Reshaping a minibinder against a Nif3-like protein

The surface this binder covers combines hydrophobic side chains with exposed strand edges that can pair with another protein's backbone. It belongs to a Nif3-like dinuclear metal center hexameric protein from Mycoplasmopsis pullorum, possibly a single domain of it. The 63-residue binder meets it with a helix and two strands. All structures and binding outcomes here are computed, not measured.

Target sequence: MQIKKITDYLLNKYPLSNAEIWDPTGWAIKFRLSEKLTGVMIAIDLTKEVLEKAIELNCNLIITHHPFLFEKTRELELLKAPYKKEMIQIIREKRINVIGFHTNYDNDAYGTSYQIARYLGMENNVTYKDFGYPVSVSYNIKFNAVIHK

Starting binder: MSEEERDERLLELVPKLMAFAPEGAERIKRSLEAKGVDIEEVRIEVALKDGEANIRITVYRRQ

A model of the two together, with the target as the first chain:
């Protein structure tokens, strides 16, 4: 499908007009939305680690809960968050679209995330013994396995 | 799975997984804290492509 198809679907479901006045939700960085969707990365924040993983997995759409860009100008944003300069350069080079769903996002699926976590057994499968460093685990699950539960 | 069916499943899953990233992270954090582990943060990232969901969970323990 085109990137436009999923982003229009989400914006119709969670209209920007539902957001708080102060909230810079919505498009942070946008390219040609008529291009084919290659993958979607979903995270609470767009960090350097999230961007690197999106590139590794060939995702050309990143959806965040927290807005990636907060300030009215790129100049003020980079003054407050200098590390974003390199990230923005990479995002432009890779033509990755970045959109936030913050206060316009209404989680009508109470318990859906709970049911997904419980079903996937994540509370029992996350093992972190003798932690001094972050531990990461990854699951690769087919769409039908997620939906049928 | 056909490309059309894969696209339909993706559209169904994205809103659910948008909710899962923050709420699943909080649930896992609480579960580990109940076991006596002092957790600074749990992060969940979800990539959806080619009919598969890649779910990465990262646990940061407070030192």
């Amino acid at each position: 499908m085109q990137i436009k198809k999923i982003t229009d679907y989400l914006l119709n479901k969670y209209p920007l007009s539902n957001a708080e006045i102060w909230d810079p939700t919505g498009w942070a960085i946008k390219f040609r939305l008529s291009e084919k969707l290659t993958g979607v990365m979903i995270a609470i924040d767009l960090t350097k680690e999230v961007l690197e993983k999106a590139i590794e997995l060939n995702c050309n759409l990143i959806i965040t809960h927290h807005p990636f860009l907060f300030e009215k100008t790129r100049e003020l944003e980079l003054l407050k968050a200098p590390y974003k300069k390199e990230m923005i350069q990479i995002i432009r080079e890779k033509r990755i679209n970045v959109i936030g769903f913050h206060t316009n996002y209404d989680n009508d699926a109470y318990g859906t995330s709970y049911q997904i976590a419980r079903y996937l057994g994540m509370e029992n499968n996350v093992t972190y013994k003798d932690f001094g460093y972050p531990v990461s685990v990854s699951y690769n699950i087919k769409f039908n396995a997620v939906i049928h539960k | 799975m056909s490309e059309e069916e894969r696209d339909e499943r993706l559209l169904e899953l994205v809103p659910k997984l948008m909710a899962f990233a923050p709420e699943g992270a909080e649930r896992i954090k609480r579960s580990l804290e109940a076991k006596g582990v002092d957790i600074e943060e749990v992060r969940i990232e979800v990539a959806l492509k080619d009919g598969e969901a890649n779910i990465r969970i990262t646990v940061y323990r407070r030192q």

Each mutant is made from the incumbent, the best design so far, and compared with it. Substituted residues are always the binder's, and the partners they touch are the target's.

What follows from R9W, G51L, A53Q and V59D? Helical R9 rests on F143 and I147, while G51, A53 and V59 hydrogen-bond backbone to backbone with F143, I141 and V135. V59 also touches Y128. The mutant ranks far lower, with no reliable placement on the target. Crowding the loop glycine or putting aspartate, a poor strand former, at 59 could disturb the pairing.

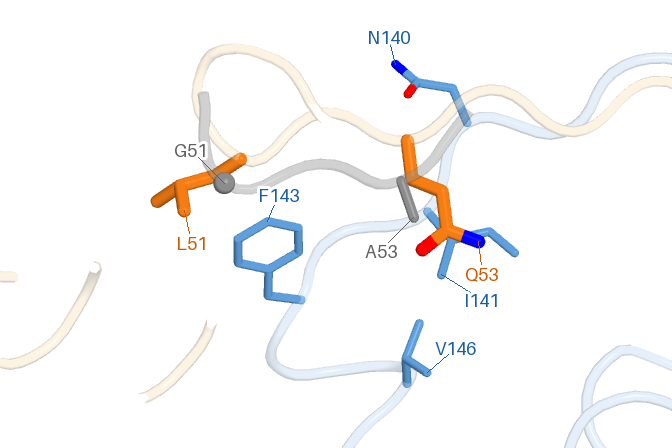
A53Q and G51L overlaid on the earlier pose near target I141 and F143, with old side chains gray, new ones orange and target residues blue. Each close-up shows one of several predicted models, with close polar atoms joined by dashes; some don't hold up in repeat predictions, and the text doesn't count them.

How do E3W, L11N, E12F and F20I fare in the helix? E3 forms a salt bridge with K36, L11 touches M1, I6 and Y9, E12 touches I147, and F20 lies against S113, I116, A117 and M122. Predicted binding is greatly reduced, and the model finds no convincing complex. Losing a charge pair and making a hydrophobic contact polar are both plausible costs.

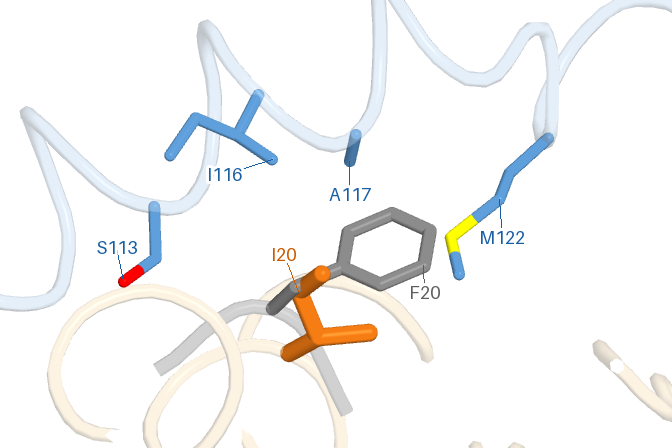
F20I beside target S113, I116, A117 and M122.

Consider R6W, L10Y, E23D and I55V: what changes? R6 leans on F143, and binder L10 on M1, L37, V40 and F143. E23 hydrogen-bonds to N107 and S113, and I55 pairs with the Y139 backbone. This set scores far below the incumbent. W6 keeps F143 and V55 adds packing, but Y10 loses F143 and the shorter D23 only grazes its partners. The tyrosine hydroxyl may suit this greasy site poorly.

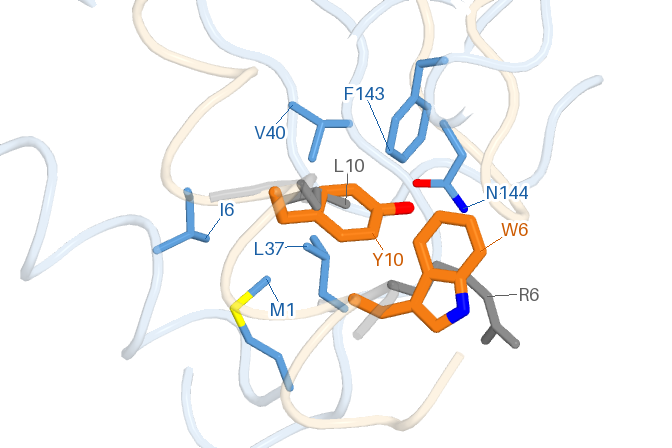
L10Y and R6W near target M1, L37, V40 and F143.

What is the effect of M18I with A47V? Helical M18 reaches among target L10, Y14, I42, I63, F101 and Y105, and strand residue A47 touches M41. The pair ranks higher and becomes the incumbent. I18 keeps only L10, I63 and F101, while V47 adds L57. Valine favors strands and isoleucine is less flexible than methionine, so either might steady the fit.

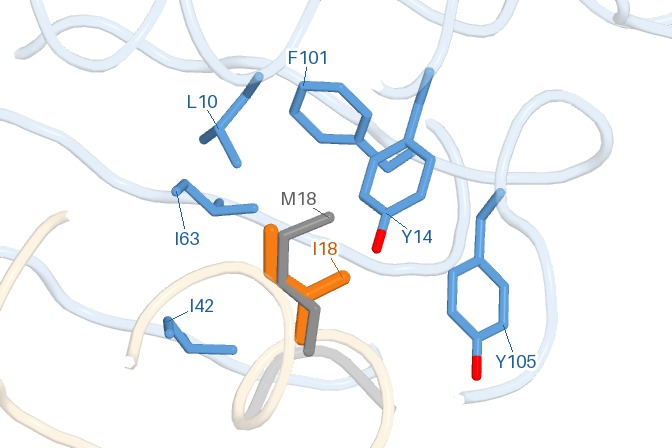
M18I among target L10, I42, I63 and F101.

Where do K16Q, R56L, T58R and R61Y lead? K16 touches T112, R56 sits near the like-charged K53, T58 hydrogen-bonds to S136, and R61 rests on Y133. The combination is computed to be unfavorable. The binder shifts, bringing L56 to N144 and V146 and Y61 to I147, H148 and K149, while its R6 and R9 leave F143. The new contacts apparently do not repay those given up.

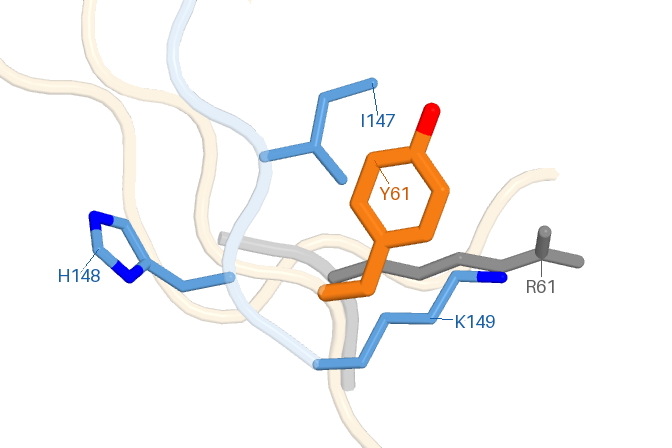
R61Y near target I147, H148 and K149, with the old binder overlaid on the new pose.

How do E23N and A53P compare? In the incumbent, E23 hydrogen-bonds to Y105 and S113, and A53 pairs with the I141 backbone. The mutant scores far below it and has no dependable docking position. Proline lacks an amide hydrogen and bends strands, making it the likelier cause.

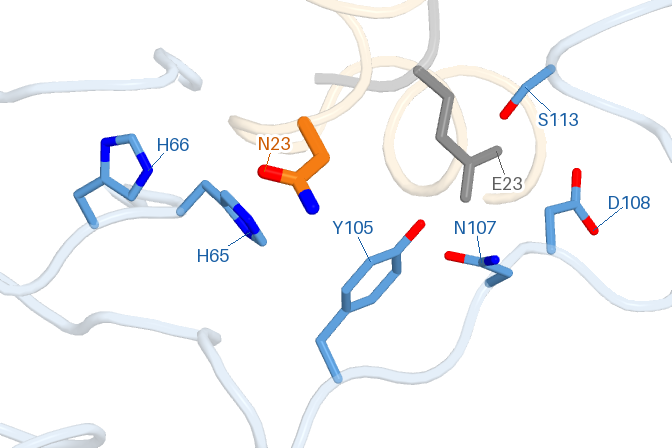
E23N overlaid on the earlier pose near target Y105, N107 and S113.

What about E52R, A53I, I57V and V59L, all in the second strand? E52 hydrogen-bonds to N140 and touches K142. A53, I57 and V59 pair with the target backbone, with I57 also against M122 and Y139, and V59 against V126 and Y133. Predicted binding is sharply reduced. The backbone bonds survive, but V57 loses Y139, L59 trades Y133 for V135, and R52 leaves K142, perhaps repelled. Pairing alone seems insufficient.

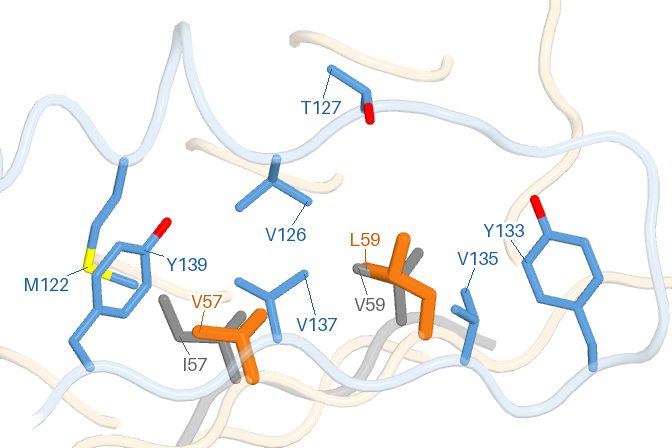
I57V and V59L near target M122, V126, Y133, V135 and Y139.

What comes of D7E, E23L, V42I and V46L? D7 hydrogen-bonds to the backbone of target M1, and E23 to Y105 and S113. Binder V42 grazes I44, and V46 pairs with target I42. The result ranks far lower, its position on the target uncertain. Leucine cannot supply the side-chain hydrogen bonds at 23, and the longer E7 may misplace its carboxylate.

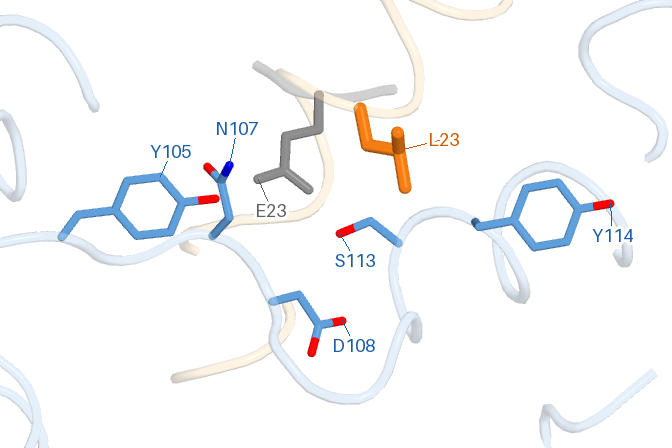
E23L overlaid on the earlier pose near target Y105, N107 and S113.

Do N54S and Y60H alter the ranking? N54 only brushes Y139 and N140, and Y60 lies on P134. They are computed to be strongly unfavorable, leaving no credible bound arrangement. Histidine may cover the proline less well, but these modest contacts do not explain so large a drop.

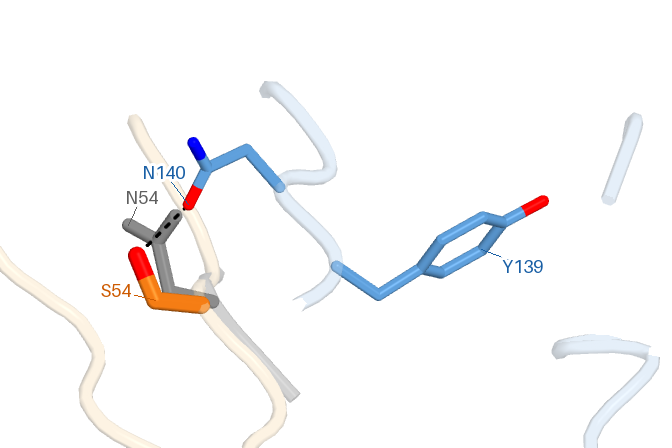
N54S beside target Y139 and N140.

How does the design respond to R9E, L10F, F20L and E52W? R9 touches F143, and binder L10 touches M1, I6, L37 and F143. F20 sits against S113, I116 and M122, and E52 meets N140 and K142. It scores far below the incumbent. F10 adds V40 and W52 adds I141, but E9 leaves F143 and L20 loses S113 and I116. Binder E3 also loses its salt bridge and D7 its hydrogen bond, suggesting a less well seated helix.

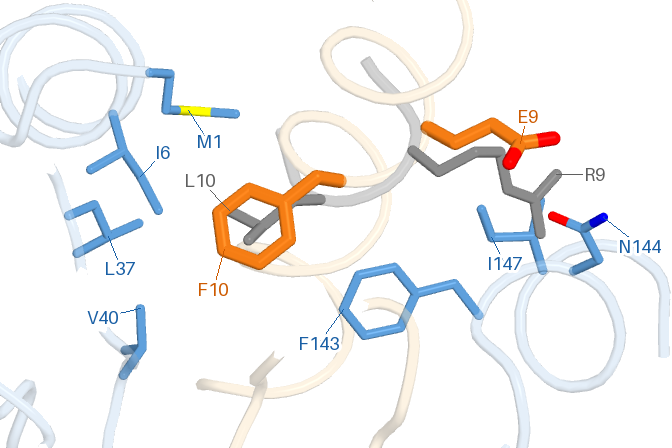
L10F and R9E near target M1, L37, V40, F143 and I147.

What happens when K16L accompanies A53P? K16 touches T112, and A53 pairs with I141. Predicted binding is heavily reduced, and no trustworthy complex emerges. Both mutants carrying P53 behave this way, consistent with a disrupted strand.

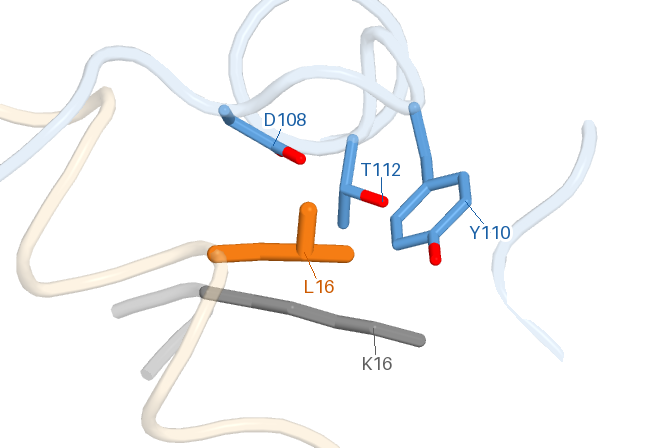
K16L overlaid on the earlier pose near target Y110 and T112.

Where do D7F, I18L, S31H and V47Y rank? D7 bonds to target M1, and I18 nestles against target L10, I63 and F101. S31 touches E123, and V47 meets M41 and L57. They rank far lower, without a settled binding mode. Phenylalanine cannot replace the aspartate's hydrogen bond, and tyrosine may be too large at 47.

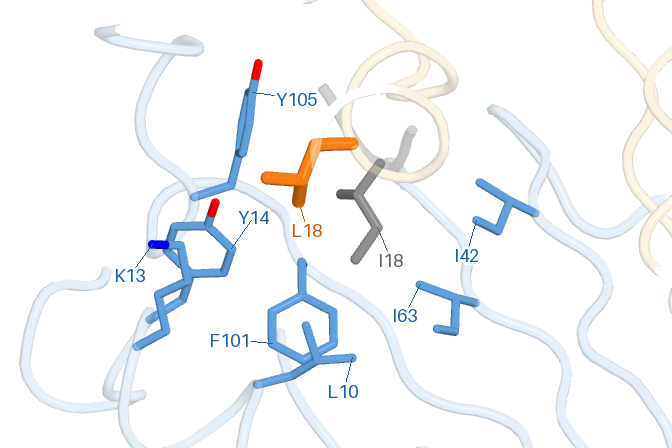
I18L overlaid on the earlier pose among target L10, I63 and F101.

And D7F with V47F, G51M and Y60I? D7 again starts at target M1 and V47 at M41 and L57, while G51 bonds to the F143 backbone and Y60 covers P134. The set is computed to be highly unfavorable, with no reliable placement. It shares F7 and an aromatic at 47 with the previous mutant, so both are suspects, as is the loss of the flexible glycine.

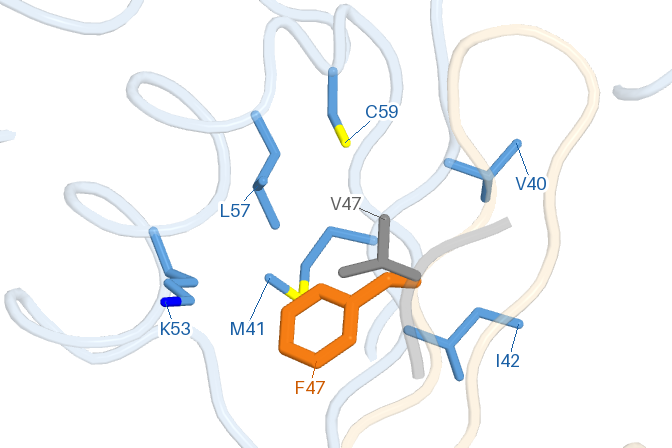
V47F overlaid on the earlier pose near target M41, K53 and L57.

What do K16L, A21V, E23N and E45V do together? K16 touches T112, A21 only skims I42 and I44, E23 bonds to Y105 and S113, and E45 starts out against V50. Predicted binding is improved, and this mutant takes over as incumbent. V21 fits against I42, A43 and I44, V45 meets M41, L16 keeps T112, and N23 keeps the Y105 bond. Better hydrophobic filling is a likely reason, though no substitution is isolated. L16 and N23 are evidently tolerated here, which points further to P53 in their earlier mutants.

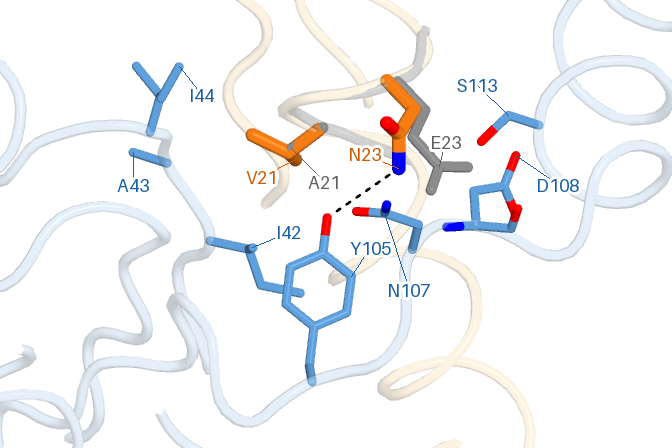
E23N and A21V near target I42, A43, I44 and Y105.

How much do R27Q and I28A matter? R27 lies on Y114, and I28 by now has no consistent partner. Predicted binding is essentially unchanged, so the incumbent stays. Q27 just brushes S113 and Y114, and A28 brushes M122, while binder N23 gains a hydrogen bond to N107. These positions appear peripheral, or small gains offset small losses.

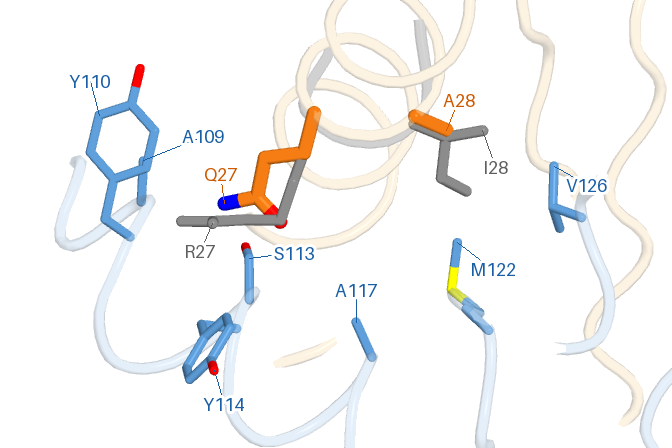
R27Q and I28A near target S113, Y114 and M122.

What results from R6D and V21W? R6 leans on F143, and V21 sits against I42, A43 and I44. The pair scores far below the incumbent, and the model cannot place it with confidence. Tryptophan probably overfills a space that accepts alanine or valine, though the short, acidic D6 may also give up F143.

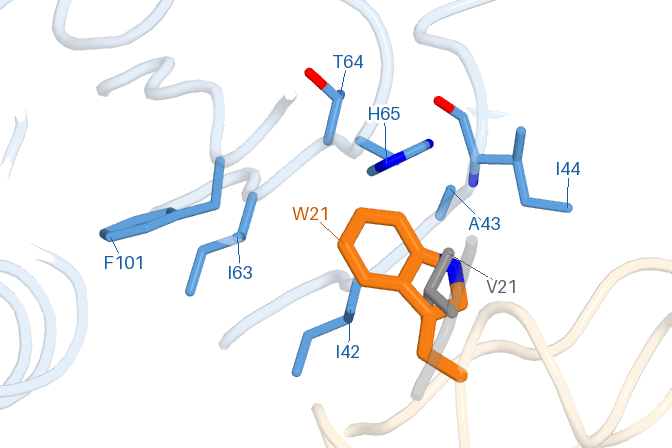
V21W beside target I42, A43, I44 and H65.

The best design overall carries K16L, M18I, A21V, E23N, E45V and A47V. It ranks far higher than the start, with a confidently predicted interface.

Final binder: MSEEERDERLLELVPLLIAFVPNGAERIKRSLEAKGVDIEEVRIVVVLKDGEANIRITVYRRQ

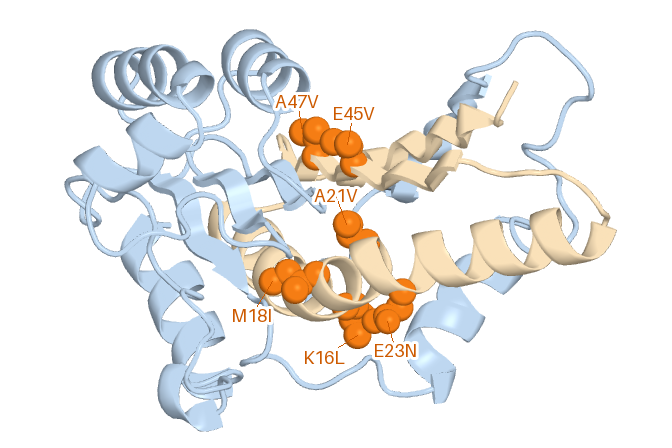
The final complex, with the target pale blue, the binder pale orange and side chains that differ from the start as orange spheres.

The predictions favor a binder that pairs with both target strand edges: positions 46 and 48 with I42 and V40, and positions 51, 53, 55, 57 and 59 with the stretch from F143 to V135. Along the helix they favor aliphatic side chains at 10, 11, 14 and 18, facing the hydrophobic surface that includes target I6, L10 and F101, and phenylalanine at 20 against I116 and A117. Compact valines suit 21, 45 and 47, beside target I42, M41 and L57 respectively. The favored polar contacts are binder E3 with K36, D7 with the target M1 backbone, and a hydrogen-bonding side chain at 23 with Y105.

The cautions are inferred from combined substitutions. The predictions argue against proline at 53, replacing G51, aromatics at 7, 10, 21 or 47, and losing the packing on target F143.